Side-chain requirements for a nanobody against a YokE-like PH domain-containing protein

The site on this Terrabacteria YokE-like PH domain-containing protein sets an acidic loop beside a largely nonpolar patch of strand and helix. A binder must cover both, although carboxylates are costly to remove from water while hydrocarbon is readily buried. The binder here is a 120-residue nanobody. All structures and changes in binding described below are computational predictions, not experimental observations.

Target sequence: MTDIIYKKIKDFKKRYPATISWRLKAHSKVAAEHINDDEEVLYAFAAQKLPSVFNVTSTYAIVLTDKRILLAQKRLIFGYFYYTITPDMFNDLTLKMGLFWGKVIIDTVKETVCLTFISKSALREIETVLSKYMMQEKRQYETEITDEEHNKLKAELRDISENGEK

Starting nanobody sequence: QVQLVESGGGMVQPGGSLRLSCAASGFLILLSEMSWVRRAPGKGPEWVSSIESISGDPLYADSVKGRFTISRDNAKNTLYLQMNSLKPEDTALYYCAKLSITPAGESYDWGQGTQVTVSS

Predicted structure:
């Protein structure tokens, strides 16, 4: 799981190299250790979390799962920070574009989460992902379908390389 | 809960075209690796095409390359397979599949399938 999260974060950084983040594998490991066995990882990136003026180690891994948003950080000396946003906590999403970097502001019932030093070109991707994620909770079907017969059709799955953007 | 509903199958003559649809609910296709898999009568499952999460990069089996096009509509949460220049060998039950990656491993969710029959 650590390698899966780390790869997603590296791929994000490769698409958006202006984003300031570091020690990505260490933060990915903290996130992976807090993901439940039945929890699906959907998306991941890294950004600086405010307040960060005097802390060069303000990078967090932000991991979106089918249940929640995780923010995880491995401390430099020892310990870690781990923080979650469940869909029911979520109030609003604001994106701000500065001169060189962008911000993602997540307003929750407990606090406001401010992610900074994000590539301006990444803001559209993050907004699309987070906006659709928030709206999915409102659109969930309660239709019951038994697919155990289809699940027994094991996909003889091919090795899949990355696919083009849509 | 994950639900996948395929449609758009039918009977078509060789050289014809069909467009398959897969309506997805309970998850976002934008955030998922999606695939088309087919099962011909008396044969095992055969991978046809996949589309990557986020980027949407397509991949095709050699047997369909140049004839089939995978696409998605993220706003409608729907996956498509445009099938052109259909051959009798393409006759199969076509399934839409979603890949899930958890700490427990990889798993797939399937729809019920839609039948495609290519005959004169």
């Amino acid at each position: 799981m650590t390698d899966i999260i780390y790869k997603k974060i590296k791929d994000f950084k490769k698409r958006y190299p202006a984003t300031i983040s570091w020690r990505l594998k260490a933060h990915s490991k903290v996130a992976a250790e807090h993901i439940n066995d039945d929890e699906e990882v959907l998306y991941a990136f890294a950004a600086q979390k405010l307040p960060s003026v005097f802390n060069v180690t303000s990078t967090y891994a932000i991991v979106l799962t089918d249940k929640r948003i995780l923010l995880a950080q491995k401390r430099l000396i020892f310990g870690y920070f781990y923080y979650t946003i469940t869909p029911d906590m979520f109030n609003d999403l604001t994106l701000k574009m500065g001169l060189f970097w962008g911000k993602v502001i997540i307003d929750t019932v407990k606090e406001t989460v401010c992610l900074t030093f994000i590539s301006k070109s990444a803001l559209r991707e993050i907004e699309t992902v987070l906006s659709k994620y928030m709206m999915q909770e409102k659109r969930q079907y309660e239709t019951e379908i038994t697919d155990e017969e289809h699940n027994k059709l094991k996909a003889e799955l091919r090795d899949i390389s990355e696919n083009g953007e849509k | 809960q994950v639900q996948l509903v395929e449609s758009g199958g039918g009977m078509v003559q060789p050289g014809g075209s069909l467009r398959l649809s897969c309506a997805a609910s309970g998850f976002l296709i934008l955030l998922s690796e999606m695939s088309w898999v087919r099962r011909a009568p008396g044969k095992g499952p055969e991978w046809v095409s996949s589309i990557e999460s986020i980027s949407g990069d397509p991949l095709y089996a050699d047997s369909v390359k140049g004839r089939f096009t995978i696409s998605r509509d993220n706003a409608k949460n729907t996956l498509y397979l445009q099938m052109n220049s259909l051959k009798p060998e393409d006759t199969a039950l076509y399934y839409c599949a979603k890949l899930s990656i958890t700490p427990a491993g990889e798993s797939y969710d399937w729809g019920q399938g839609t039948q495609v029959t290519v005959s004169s």

Numbering is sequential along each chain and follows no antibody scheme. Initially, CDR3 lies along the acidic loop: its Lys98 forms a salt bridge with target Glu40, and its Ile101 and Ala104 make backbone hydrogen bonds with target Val41 and Asp37. In CDR1, Leu28 meets target Lys132 and Gln136, and Leu31 meets target Leu42 and Val129. Ile54 of CDR2 rests against target Tyr43. Each trial makes substitutions in the working design, the best nanobody so far.

The first trial examines F27D with I54T, and predicted binding is greatly diminished. Binder Phe27 in CDR1 previously grazed target Gln136, and Ile54 covered target Tyr43, but the variant cannot be placed reliably. Both substitutions exchange hydrophobic side chains for smaller polar ones, so either could be responsible.

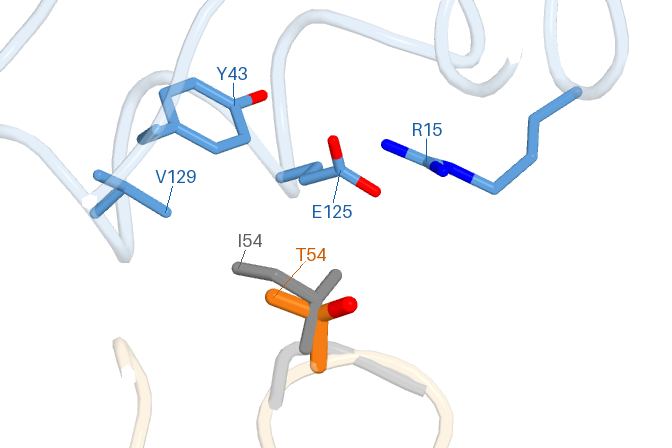
I54T laid onto the earlier pose, with the old side chain gray, the new one orange, and target Arg15, Tyr43, Glu125 and Val129 blue. Only one of the repeated predictions is pictured each time, with dashes for its possible hydrogen bonds; the text follows the consensus of the predictions, so the two can differ.

All told, the I51R and I101P variant is predicted to bind far more weakly. Binder Ile101 had contacted target Ile4 and Val41, whereas Ile51 in CDR2 had no stable partner. No dependable pose remains. Proline may distort CDR3, or arginine may disturb the nanobody's own packing.

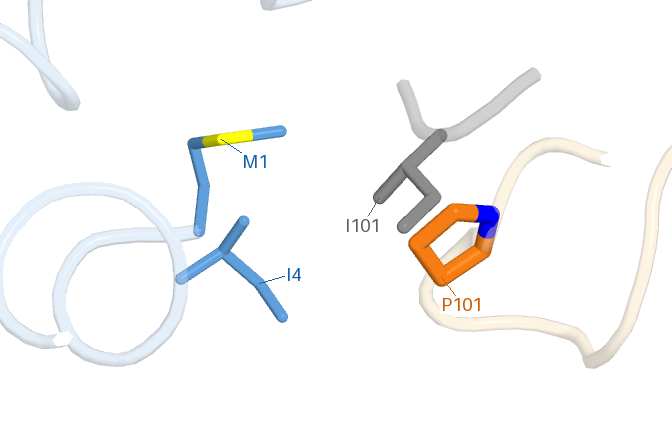
I101P superimposed on the earlier pose, beside target Met1 and Ile4.

Carrying I101T alone, the nanobody is expected to bind much like the working design, which is retained. Although the pose shifts, threonine keeps both the contact with target Ile4 and the backbone bond to Val41. Its branched shape resembles that of isoleucine and apparently suffices.

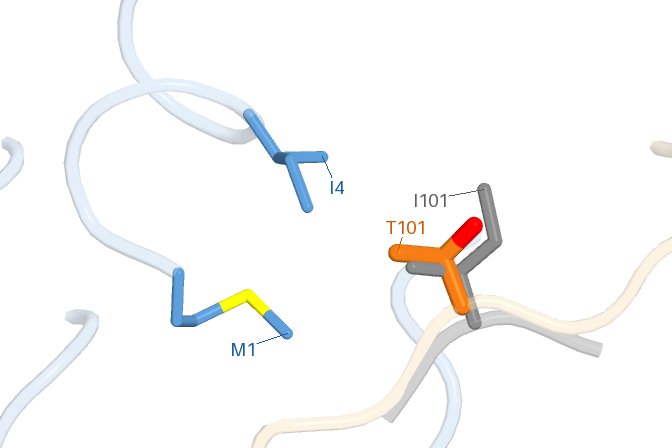
I101T with target Met1 and Ile4.

With L99A in CDR3, modelled binding is much looser. Binder Leu99 only brushed target Glu40, so direct contact hardly explains why the alanine variant lacks a credible pose. The leucine may instead support the conformation of its loop.

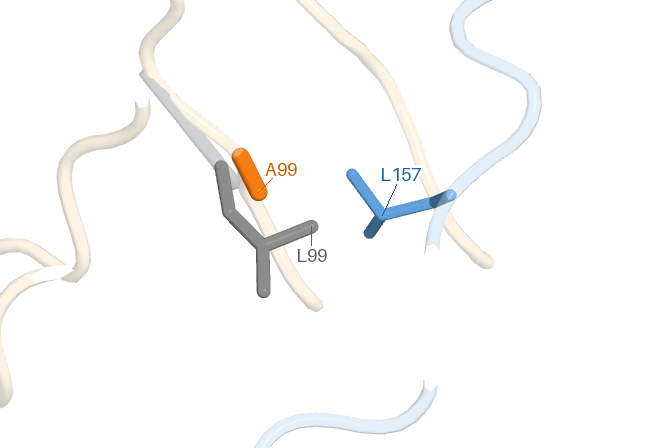
L99A laid onto the earlier pose, with target Leu157.

Given E52G and G56L, the variant is expected to roughly equal the working design, and neither substitution is kept. These CDR2 positions make no lasting target contact before or after. The pose moves, and binder Ser100 loses its contact with target Glu40 and Ile101 its bond to target Val41, at no evident net cost.

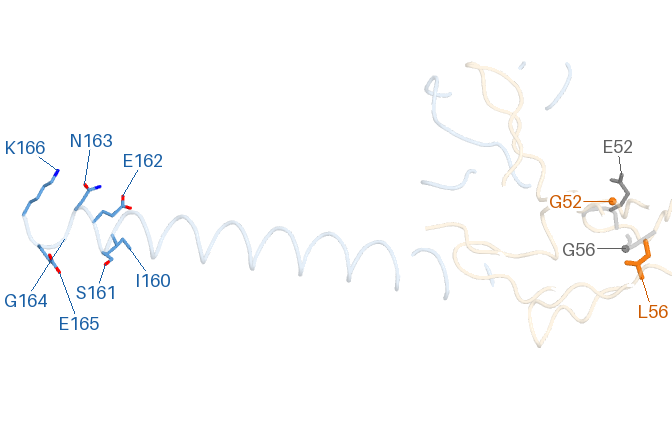
E52G and G56L with the target segment from Ile160 to Lys166.

L99V with Y108F leaves the predicted hold on the target looser. Of these CDR3 residues, only Leu99 reached the target, marginally, and the variant's placement is uncertain. A second setback on shortening Leu99 fits a structural role, though loss of the Tyr108 hydroxyl may contribute.

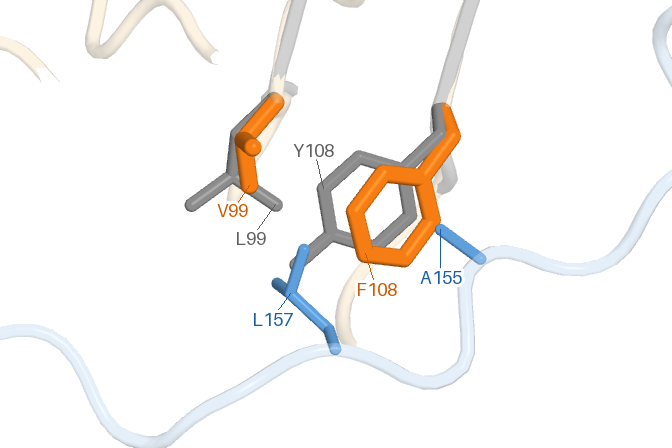
Y108F and L99V overlaid on the earlier pose, with target Ala155 and Leu157.

The next trial examines E33D in CDR1, which diminishes predicted binding. Binder Glu33 had no persistent target contact, and the aspartate variant yields no trustworthy pose. The charge is preserved on a side chain one methylene shorter, and the contacts do not explain why that matters.

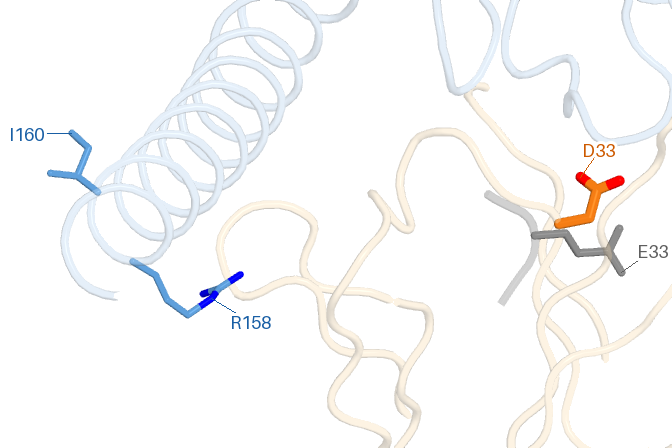
E33D with target Arg158 and Ile160.

Taken together, F27R and E52D give a variant computed to bind far more weakly. Binder Phe27 lightly touched target Gln136, Glu52 had no regular partner, and no clear binding mode survives. Both charged replacements of Phe27 thus accompany large losses. The ring may help organize CDR1, but neither trial isolates it.

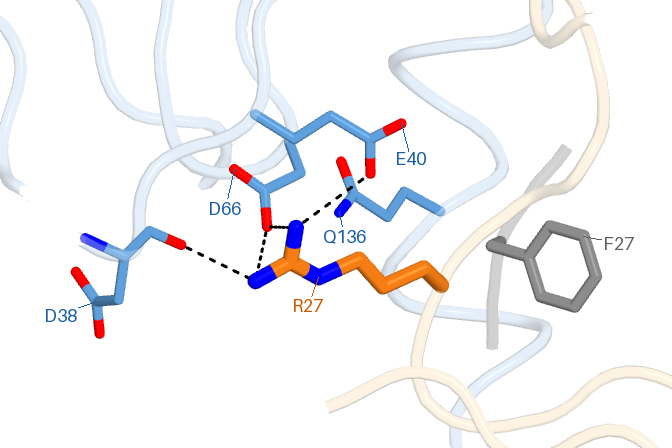
F27R with target Asp38, Glu40, Asp66 and Gln136.

Carrying L31F, S50P and D57P, the nanobody is predicted to bind far worse, so the starting sequence remains the working design. Binder Leu31 had fitted against target Leu42 and Val129, while Ser50 and Asp57 made no sustained contact. The variant has no reliable placement. A phenyl ring could crowd the patch, and the prolines could strain the CDR2 backbone.

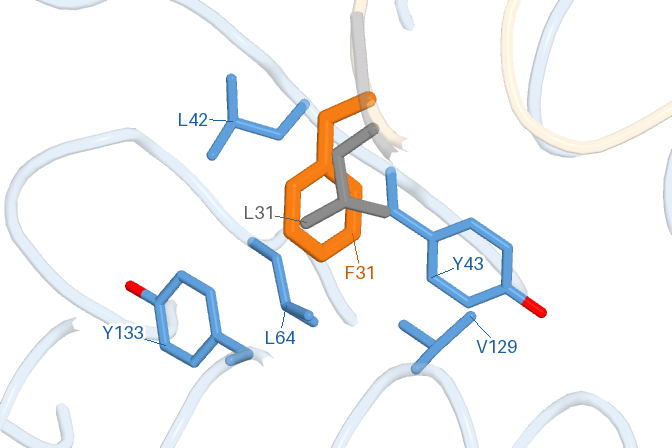
L31F among target Leu42, Tyr43, Leu64, Val129 and Tyr133.

With S55T and P103K, modelled binding is tighter, and this variant becomes the working design. Binder Pro103 lay against target Met1, Ile35, Asn36 and Asp37. Lysine keeps all but Asn36 and adds hydrogen bonds to the backbone of target Ala32 and Ile35. Its ammonium group plausibly suits the carbonyls exposed where a helix gives way to the acidic loop.

Binder Thr55 also begins to graze target Arg15, so the credit cannot be assigned to lysine alone. As the pose shifts, binder Leu30 reaches target Val129, while Thr102 and Ala104 give up their hydrogen bonds to target Asp37.

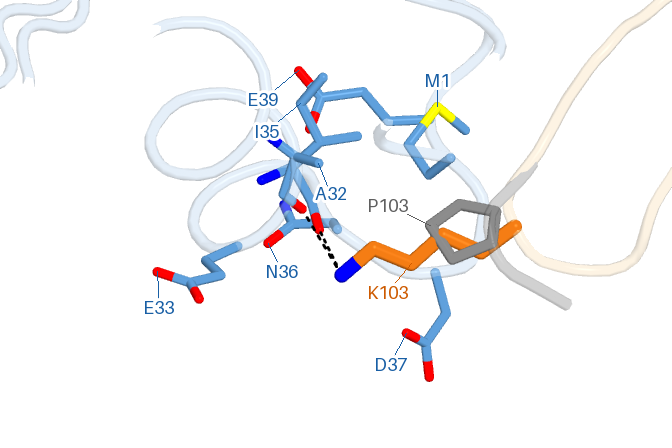
P103K with target Met1, Ala32, Ile35, Asn36 and Asp37.

Given E52S and I101T, the variant is expected to match the new working design and is set aside. Binder position 52 still has no stable partner. Thr101 stays against target Ile4, again suggesting that a smaller side chain serves, although its bond to target Val41 lapses and binder Leu30 leaves target Val129.

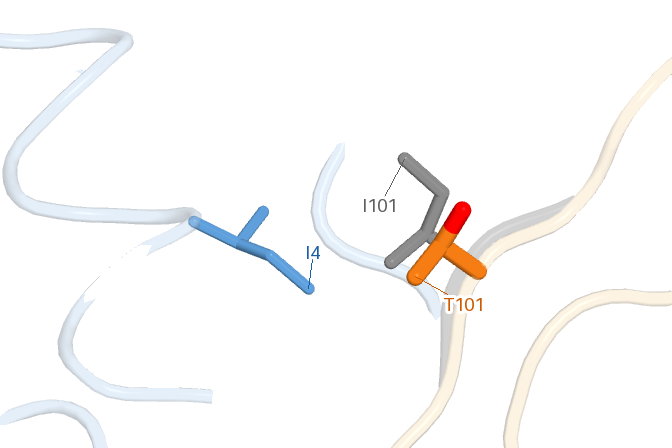
I101T beside target Ile4, with the old binder laid onto the new pose.

F27W, T55N and T102S leave the predicted hold looser. Binder Thr102 spanned target Asp38, Glu39 and Glu40, whereas serine, lacking the methyl group, reaches only Asp38. Asn55 loses the faint contact with target Arg15, and Trp27 skims target Gln136 as phenylalanine did. Binder Leu30 also leaves target Val129. Reduced packing may outweigh the restored backbone bond between binder Ala104 and target Asp37.

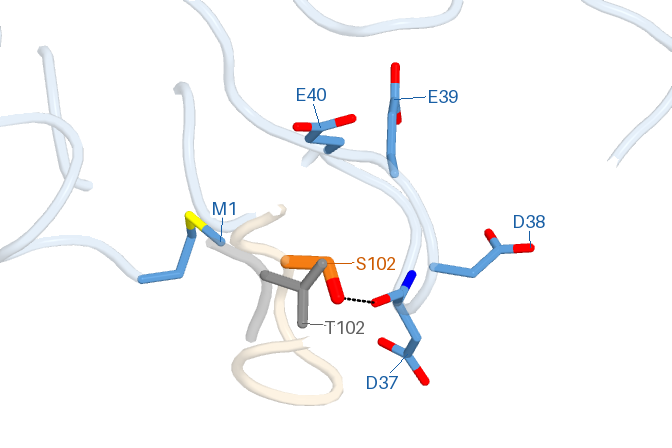
T102S with target Met1 and the loop from Asp37 to Glu40.

Here A104R is examined alone, and predicted binding is enhanced. Alanine scarcely reached target Asp37, whereas arginine lies against it. A long cationic side chain probably benefits from both added contact and the loop's negative charge, although no salt bridge appears at this stage. The gain comes despite loss of the bond between binder Ile101 and target Val41, and A104R is carried forward.

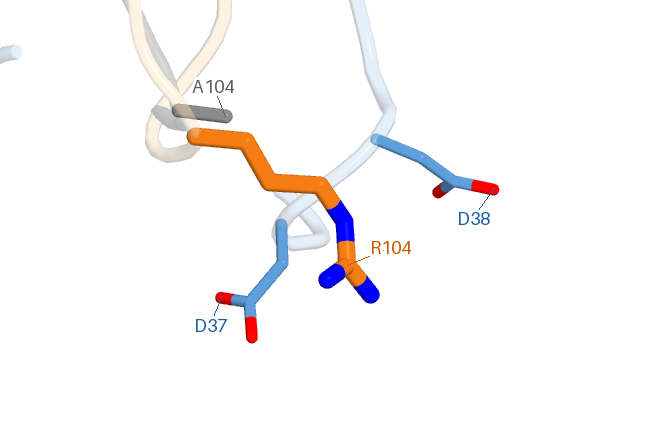
A104R with target Asp37 and Asp38.

Overall, the L28T, I54Q and T102R variant is computed to bind more weakly. Thr28 retains only a trace of leucine's contact with target Lys132 and Gln136. Gln54 keeps target Tyr43 but loses Glu125, which Ile54 has by now come to touch. Arg102 preserves threonine's contacts and adds a salt bridge to target Glu40 and a hydrogen bond to the Asp38 backbone.

Elsewhere, binder Lys103 trades packing against target Ile35 for Asn36, binder Leu30 reaches target Lys132, and the bond to target Val41 returns. The lost hydrophobic packing may outweigh these gains, but the separate effect of Arg102 is unknown.

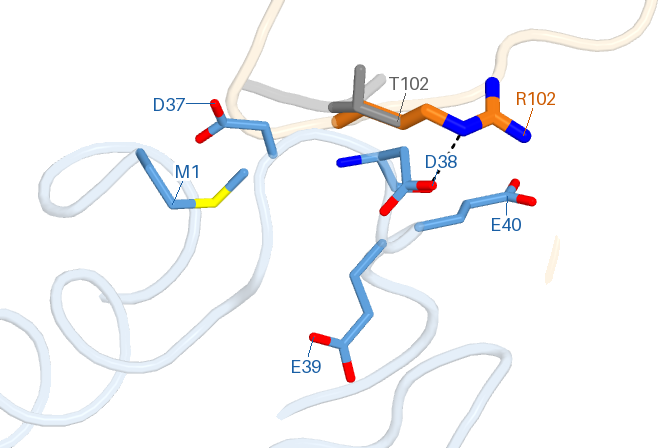
T102R with target Met1, Asp37, Asp38, Glu39 and Glu40.

Carrying I54V, P58T and I101V, the nanobody is predicted to bind like the working design, which stands. Val54 adds target Val129 to its contacts with Tyr43 and Glu125, Val101 keeps target Ile4 and regains the bond to Val41, and binder position 58 remains disengaged. Both isoleucine sites seem to tolerate a shorter branched side chain.

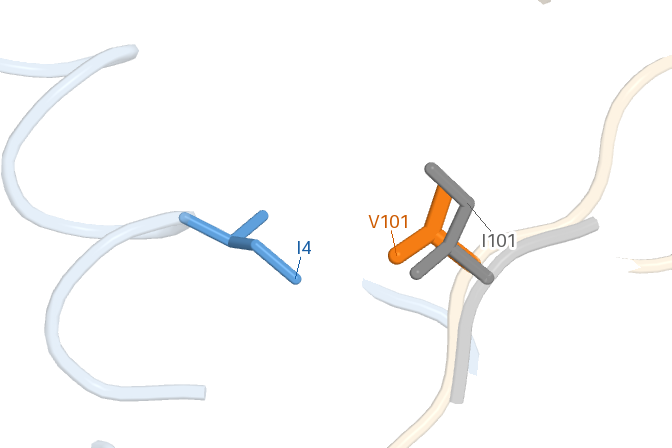
I101V beside target Ile4.

With E52K, I54V and S100T, modelled binding is tighter, and all three enter the working design. Val54 again adds target Val129. Thr100 stays against target Glu40 but lacks the hydrogen bond that serine had acquired, and binder Leu30 extends to target Thr128 and Lys132. Lys52, like the glutamate before it, has no consistent partner, although the charge reversal could favor approach to an acidic target. Since I54V also appeared in a neutral trial, the source of the gain is unresolved.

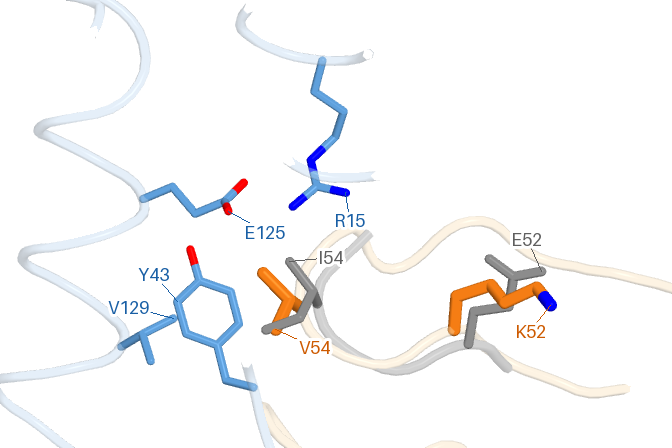
I54V and E52K with target Arg15, Tyr43, Glu125 and Val129.

Given L28D and K98I, the variant is expected to fall far short of the working design. Ile98 cannot replace lysine's salt bridge to target Glu40 and makes no lasting contact, and the pose shifts. Asp28 still meets target Lys132 and Gln136 but offers less nonpolar surface than leucine. The lost ion pair is a plausible cause, though not an isolated one.

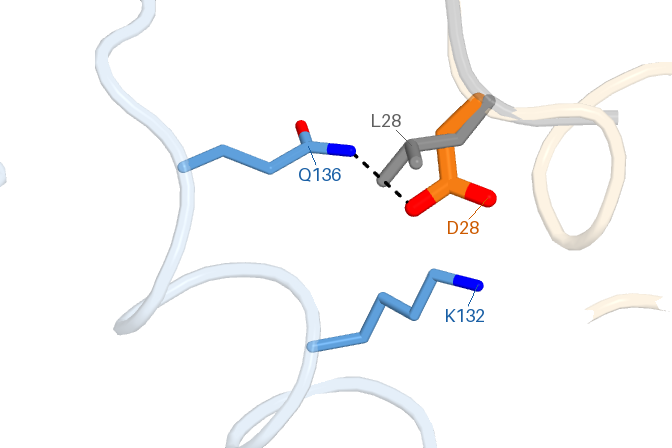
L28D with target Lys132 and Gln136, the old binder superimposed on the new pose.

S53P with T100S leaves the predicted hold about as it was, and neither is adopted. Pro53 in CDR2 loses serine's glancing contact with target Lys8, while Ser100 recovers the hydrogen bond to target Glu40. Unless the two effects cancel, serine and threonine serve similarly at binder position 100.

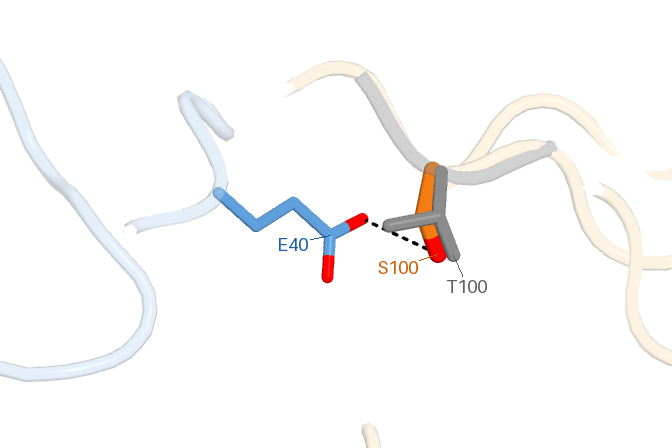
T100S beside target Glu40, with the old binder laid onto the new pose.

The best design therefore carries E52K, I54V, S55T, S100T, P103K and A104R. It is predicted to bind far better than the starting nanobody, with moderate confidence in the modelled interface.

Final nanobody sequence: QVQLVESGGGMVQPGGSLRLSCAASGFLILLSEMSWVRRAPGKGPEWVSSIKSVTGDPLYADSVKGRFTISRDNAKNTLYLQMNSLKPEDTALYYCAKLTITKRGESYDWGQGTQVTVSS

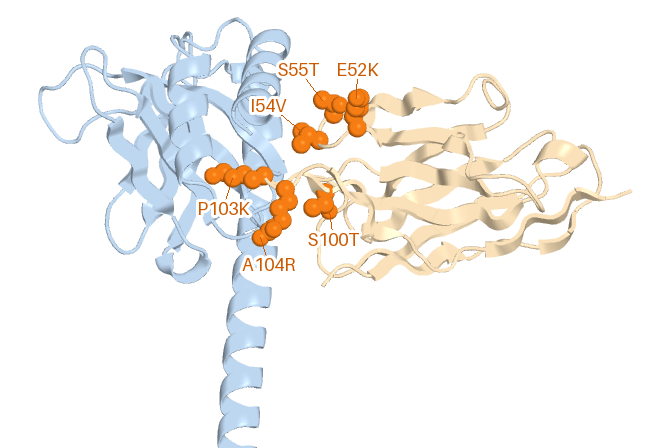
The whole final complex, with the target pale blue, the binder pale orange and side chains that differ from the start as orange spheres.

Against the acidic loop, the predictions favor long cationic side chains in CDR3. In the final model, binder Lys98 pairs with target Glu40, Arg104 pairs with target Asp38, and Lys103 hydrogen bonds to the target backbone at Ala32, Ile35 and Asp37. Between them, the binder is suited by a small hydroxyl residue at 100, a branched residue at 101 against target Ile4, and threonine at 102. Against the neighboring strand and helix, the predictions favor aliphatic side chains: binder Leu28, Leu30, Leu31 and Val54 together cover target Leu42, Tyr43 and the helical face from Glu125 to Gln136, with binder Thr55 against target Arg15.

The predictions disfavor shortening binder Leu99 or Glu33, even though neither makes much contact. Less certainly, because the substitutions came in combinations, they disfavor removing Lys98, placing charge at binder position 27 or polar residues at 28 and 54, and introducing proline at 50, 57 or 101. They favor adding positive charge beside the acidic loop while keeping the hydrophobic contacts and the nanobody's likely loop supports intact.